The target is an RpiR family transcriptional regulator from Bacillales.

Target sequence: MGVGVGQILSRIENVMPKLTQSEQKVARFVLESPEEAMLMSVQEMASRSLSSSASVVRFCRSIGLKGFPELKVALSADLAQGQKSGYFDLNKNENTAEIVDKILSNVIQSLKDTVGQLDVEMIEKVAHSLYMAPVIFAYGIGASALVAEDIAQKWLRMGKNVYAFHDIHVLTMSMANAPKGSVFIGISYSAATREVLELMKFAQKSGLTTVSFTGFGRSELSDISDFNLFTSLAPEAKVRSAATSSKHSQFFIVDVLYYAYASININDSIDKITRTRKATNELKNLPET

Starting minibinder: MTFEEFYEKLKELLEEAKDNEFMFYFLFGLIVVVAKLLGRDPSSLKDKDPKKFKLAYKAAAVVFSIYLKSGYTLDEIYEQLKEKAKRN

Predicted starting complex, target first:
Amino acid sequence: MGVGVGQILSRIENVMPKLTQSEQKVARFVLESPEEAMLMSVQEMASRSLSSSASVVRFCRSIGLKGFPELKVALSADLAQGQKSGYFDLNKNENTAEIVDKILSNVIQSLKDTVGQLDVEMIEKVAHSLYMAPVIFAYGIGASALVAEDIAQKWLRMGKNVYAFHDIHVLTMSMANAPKGSVFIGISYSAATREVLELMKFAQKSGLTTVSFTGFGRSELSDISDFNLFTSLAPEAKVRSAATSSKHSQFFIVDVLYYAYASININDSIDKITRTRKATNELKNLPET
Amino acid sequence: MTFEEFYEKLKELLEEAKDNEFMFYFLFGLIVVVAKLLGRDPSSLKDKDPKKFKLAYKAAAVVFSIYLKSGYTLDEIYEQLKEKAKRN
């Protein structure tokens, strides 16, 4: 999966805390001297960053590139646009108009970065799996619980059995006994939420189709899951409002998935939405959860 | 299969699942769901752990509803549950 045009410098800043010390040396050099970096060999970059050729290659892969040639293409494209990285820190003395401009710019850049790395084929595969699923389970903690609820609300309107359980015990019993073809969506922006990882392992062991939904990058969570949805990694450590930017990117992916799902059989989807609005009260005979 | 026949087969499966505590509580919850649908008094079904039973009952009600809404027959539901009980 490649990195989108015009976004590599922002991506490098975003991933910096997750890089090894050797990879950080390479990252800092690229951020400081991007024009020179795009003209170098692997060996030359290793020398200039006080690192190794192996570390340069690992750096490229850690930021989501296939290798060094792709880095040079991405840098060239980024510099050709002539735009800032798009992310700004807030200052103590900013007025509200300045705050509005900075937050808007950060949200826009997060969305652009997310689109630039979007795997359309993966979106289609996940949408198809959800379409065929007898039930969809979605789970996340904290802010990711909001994403799970958004999924539940949207797919309920499509006539799907969908649950964003808070209680792990109800969730695990439900997953273990769910019909064949059921799907679990585990949501963790950091990709490191222990509860989500353990639930994903449980879902896999129980025979469910598994979907990870994380910030961009390889993780144990994405490795064990059948399918992967990604947002950009916003540089949230630099900006007090960065949590807002990541939420917008997560909801954006849910919306893309929702409309991709609806497009599989547009007449069927419209009919189910209409039926749900008309018949909501007729479902009151089911036990309360 | 009738709901009454399903109820009886679930009770047999419950006994077969006694060494699988996870599945045992799920099946126990499901038996109570079906008993209520048949208009029977489930109070004769003793519960050793009320909190664990309450969670299992919620999960059983949800899962049973999912199977029925998905068009599964009671025979198919039973076979699915029987296979799942053996896997763990």

Every structure and outcome described here is a model's prediction, untested by experiment.

Problem. The first trial makes the binder mutations A59→S, in helix 3, and Y72→L, in a loop. What happens?

Solution. The pair is expected to reduce affinity sharply, so the starting design remains the parent, the best design so far. In it, A59 rests against target M173 and Y72 against target P179. The variant cannot be placed reliably on the target, and either mutation could be responsible.

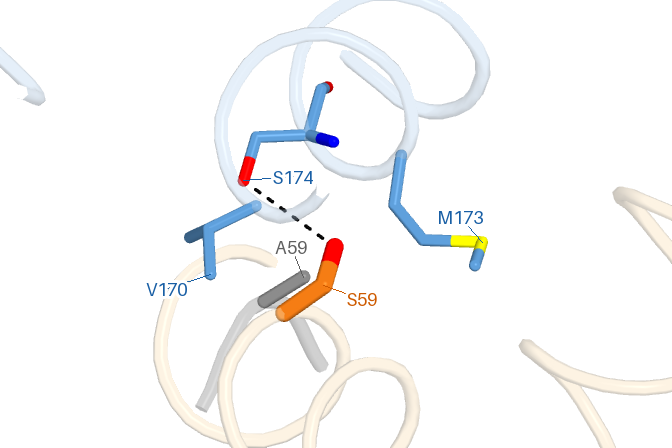
A59→S near target V170, M173 and S174, with the old side chain gray, the new one orange and target residues blue. Dashes in these pictures mark polar contacts in a single prediction; some don't hold up in repeat predictions, and the text doesn't count them.

Problem. What do F22→M and F26→W do together in helix 2?

Solution. They are expected to reduce affinity and are dropped. M22 keeps target M173, A176 and F202 but loses T172. W26 still meets target N177 and adds packing and a backbone hydrogen bond with M173. However, binder L55, V62 and V63 lose target V170, F165 and N177, respectively, suggesting a cost to the fit of helix 3.

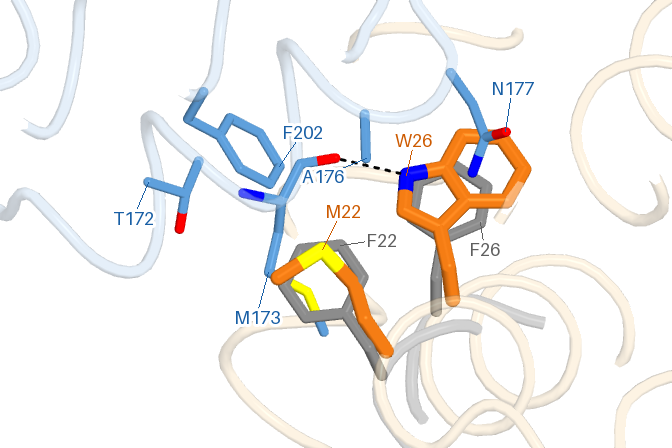
F22→M and F26→W with target T172, M173, A176, N177 and F202.

Problem. How does A56→L, in helix 3, fare alongside Y72→F?

Solution. A large reduction in affinity is expected, and the parent stays. No reliable binding arrangement emerges. Leucine may crowd target M173, which A56 touches, but the ring beside target P179 also loses its hydroxyl, so the cause is unresolved.

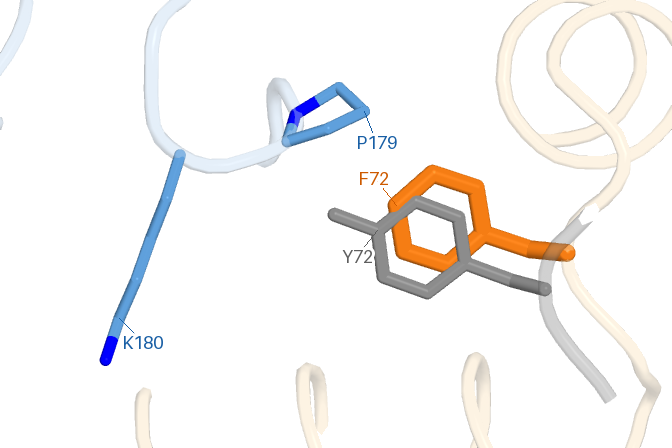
Y72→F beside target P179 and K180.

Problem. What about F22→L alone?

Solution. This mutation is expected to enhance affinity and gives the new parent. Leucine retains target M173 and F202 while giving up T172 and A176. A compact, branched side chain may fit this hydrophobic patch more comfortably, though the contacts alone do not explain the gain.

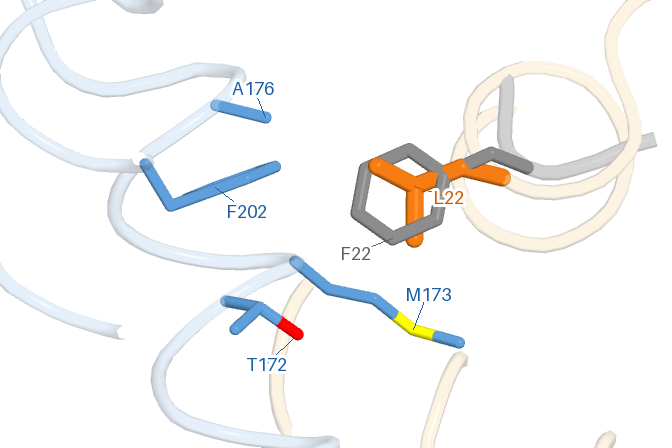
F22→L with target T172, M173, A176 and F202.

Problem. Next come L55→K in helix 3 and R84's introduction by K84→R in helix 4. Which way does the prediction move?

Solution. Enhanced affinity is expected, and both mutations are carried forward. K55 lies against target D167, H169 and V170, as leucine does, and its charged tip adds a salt bridge to D167. R84 preserves lysine's contact with target N177 and hydrogen bond to the A178 backbone, adding a bond to the A176 backbone. Either mutation could supply the benefit.

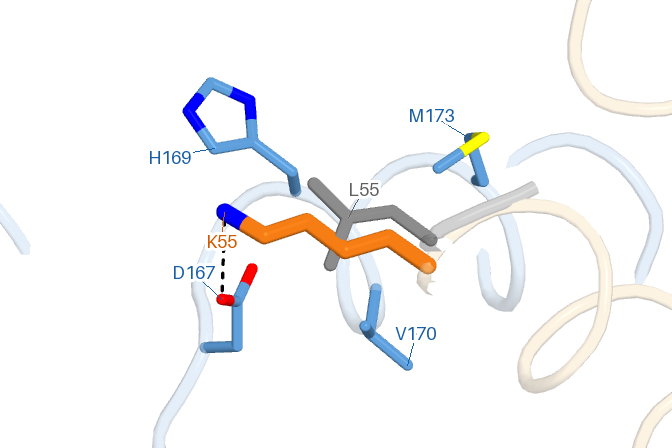
L55→K among target D167, H169, V170 and M173.

Problem. How does the binder respond to I66→M in helix 3?

Solution. Methionine is expected to reduce affinity greatly, so isoleucine stays. I66 nestles among target P134, V135, N161 and P179; M66 keeps only V135 of these and reaches toward F137 and Y163. Both side chains are hydrophobic, so shape probably matters here.

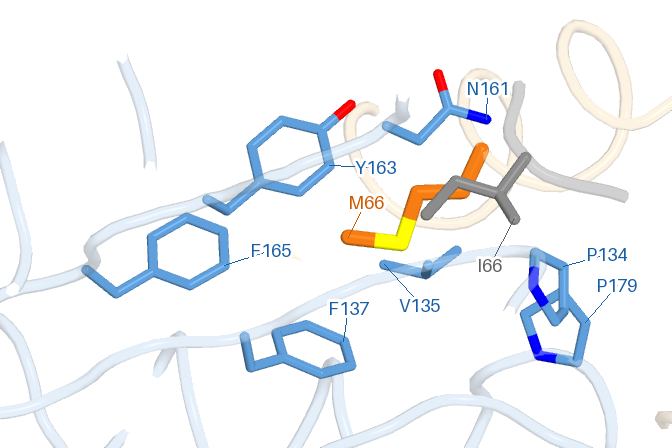
I66→M with target P134, V135, F137, N161, Y163 and P179.

Problem. Suppose helix 3 receives K55→A and V62→H. What follows?

Solution. Affinity is expected to be much reduced, and neither is kept. A55 touches only target H169, losing V170 and the D167 salt bridge. H62 meets target Y163 and F165 just as valine does. The missing bridge is a plausible cause, although a more polar residue against those aromatic rings may also hurt.

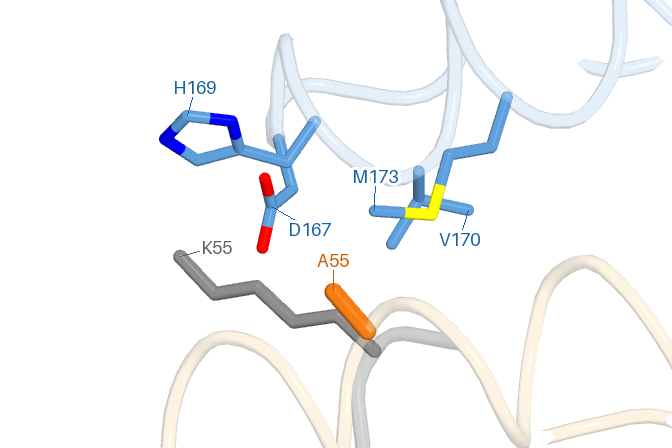
K55→A near target D167, H169 and V170.

Problem. What is the effect of A56→I with Y72→L?

Solution. This combination is expected to reduce affinity severely, leaving the parent in place. Without a dependable complex, the fate of the contacts with target M173 and P179 is unknown. Bulk at binder position 56 is again suspect, but again position 72 changes with it.

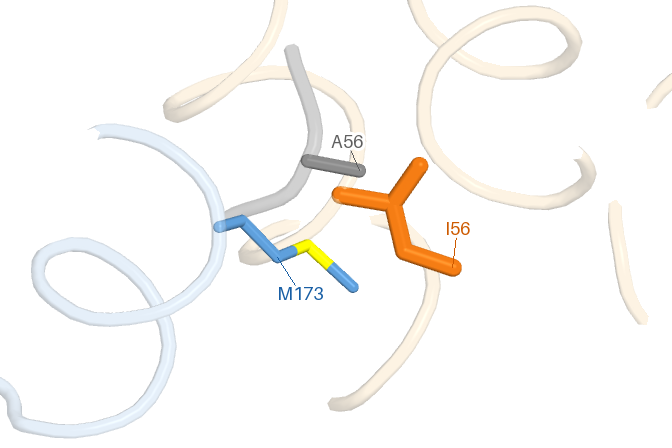
A56→I beside target M173.

Problem. Back at binder position 66, what does I66→F bring?

Solution. It is expected to reduce affinity steeply and is discarded. F66 keeps target V135 and N161, and its backbone hydrogen-bonds to N161, but it leaves P134 and P179. Binder K69 and S70 gain target N161, while binder K58 and V62 lose target F165. Like methionine, phenylalanine gives up the target's prolines, suggesting that isoleucine's fit against them matters.

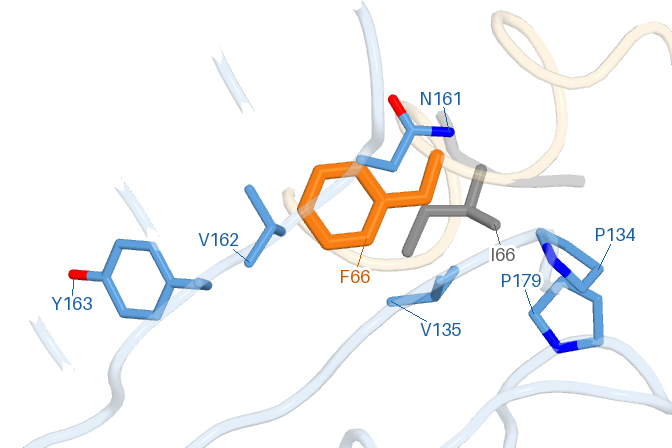
I66→F with target P134, V135, N161 and P179.

Problem. Where do A59→F and I66→D take the design?

Solution. Strongly reduced affinity is expected, so the parent is retained. The variant has no trustworthy placement. A large ring may not fit where A59 meets target M173, and aspartate puts charge into the largely nonpolar site around target V135, but this trial cannot separate the effects.

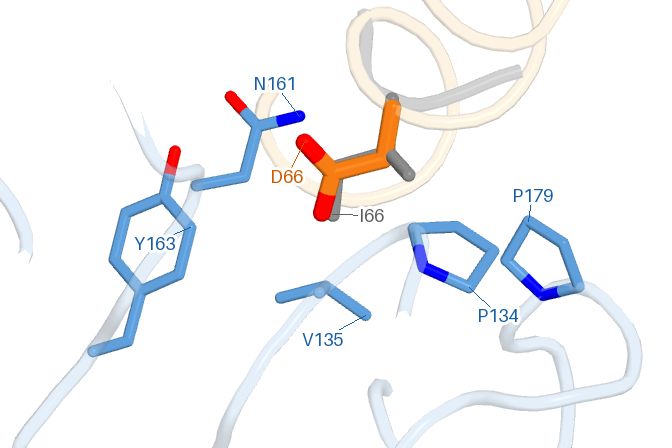
I66→D laid onto the parent's pose, near target P134, V135, N161, Y163 and P179.

Problem. Consider M23→Q in helix 2 together with A56→G. What is the outcome?

Solution. The pair is expected to enhance affinity, and the variant becomes the parent. M23 only grazes target N177, whereas the amide of Q23 hydrogen-bonds to it. G56 has little of alanine's contact with target M173. Meanwhile binder L22 gains target T172 and binder A59 gains target S174, perhaps because the helices settle closer. Neither mutation can claim the gain alone.

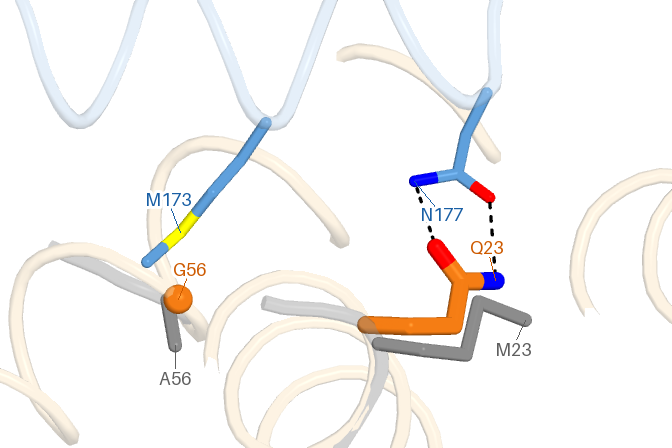
M23→Q and A56→G with target M173 and N177.

Problem. How does R84→Q compare with this parent?

Solution. Affinity is expected to stay about the same, and R84 is kept. Glutamine merely touches target A176, without arginine's contact with N177 or its bonds to the A176 and A178 backbone. These interactions therefore seem dispensable, hinting that K55 matters more in the earlier pairing.

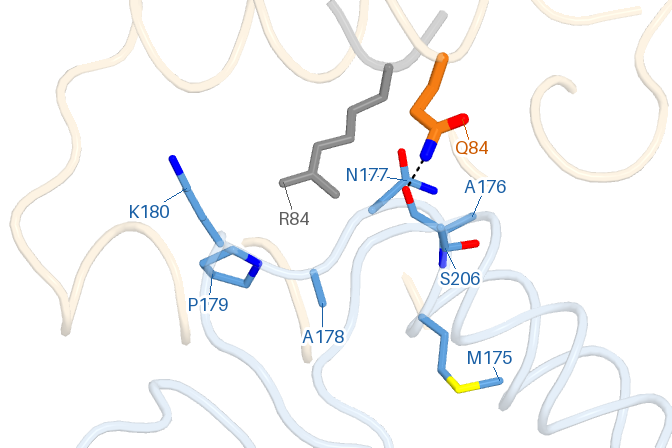
R84→Q near target A176, N177 and A178.

Problem. What comes of A59→E and S70→G, both in helix 3?

Solution. Together they are expected to reduce affinity drastically, and both are set aside. No credible complex is predicted. In the parent, A59 sits against target M173 and S174, while S70 just brushes target P134. Glutamate may bury a charge in a tight space, and glycine may loosen the helix.

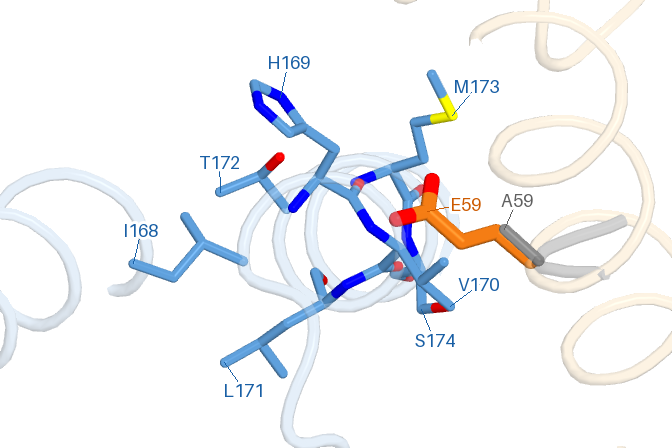
A59→E laid onto the parent's pose, near target V170, M173 and S174.

Problem. What does Q23→L do by itself?

Solution. Leucine is expected to reduce affinity greatly, so Q23 remains. Unable to form the side-chain hydrogen bond, L23 scarcely reaches target N177, much like the original methionine. Binder Y25 also replaces F26 against target M173. This single mutation suggests that a polar partner for N177 is important.

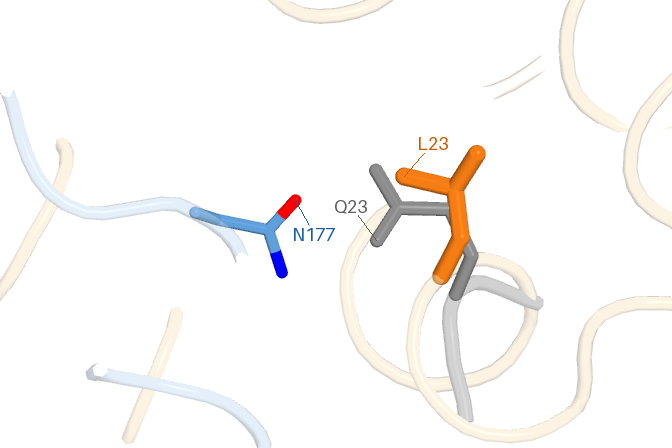
Q23→L beside target N177.

Problem. How do Y67→F in helix 3 and R84→E play out?

Solution. They are expected to reduce affinity and are not adopted. F67 keeps target N177 and P179, but loses A178 and tyrosine's hydrogen bond to the N177 backbone. E84 touches only target A176, although binder Q80 now bonds to the target's A178 backbone. Since glutamine is tolerated at position 84, the missing hydroxyl is a reasonable suspect, but so is the new negative charge.

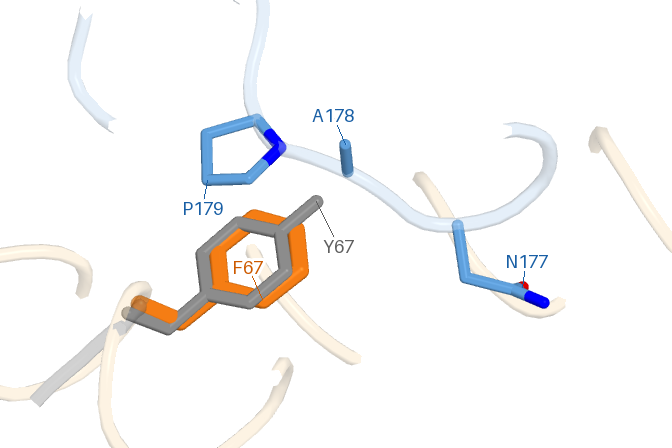
Y67→F with target N177, A178 and P179.

The best design overall carries F22→L, M23→Q, L55→K, A56→G and K84→R, which together are expected to enhance affinity greatly over the start.

Final sequence: MTFEEFYEKLKELLEEAKDNELQFYFLFGLIVVVAKLLGRDPSSLKDKDPKKFKKGYKAAAVVFSIYLKSGYTLDEIYEQLKERAKRN

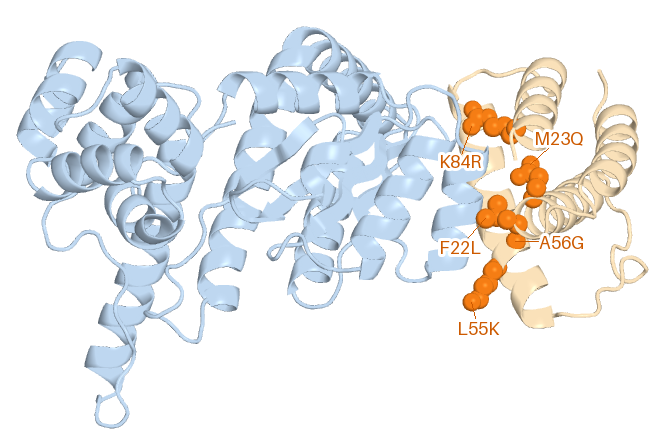
The final complex, with the target pale blue, the binder pale orange and side chains that differ from the start as orange spheres.

What, then, does this target want? On binder helix 2, the predictions favor leucine at 22 against target M173 and F202, and glutamine at 23 to hydrogen-bond with target N177. On helix 3, they favor isoleucine at 66 against target P134, V135 and P179. Paired mutations give more tentative support to lysine at 55 beside target D167, small residues at 56 and 59 facing target M173, and tyrosines at 67 and 72 near target P179. Binder position 84 accepts arginine or glutamine.

The predictions disfavor methionine or phenylalanine at 66 and leucine at 23. Less certainly, they argue against enlarging 56, replacing A59 or Y72, and removing the charge at 55 or the hydroxyl at 67.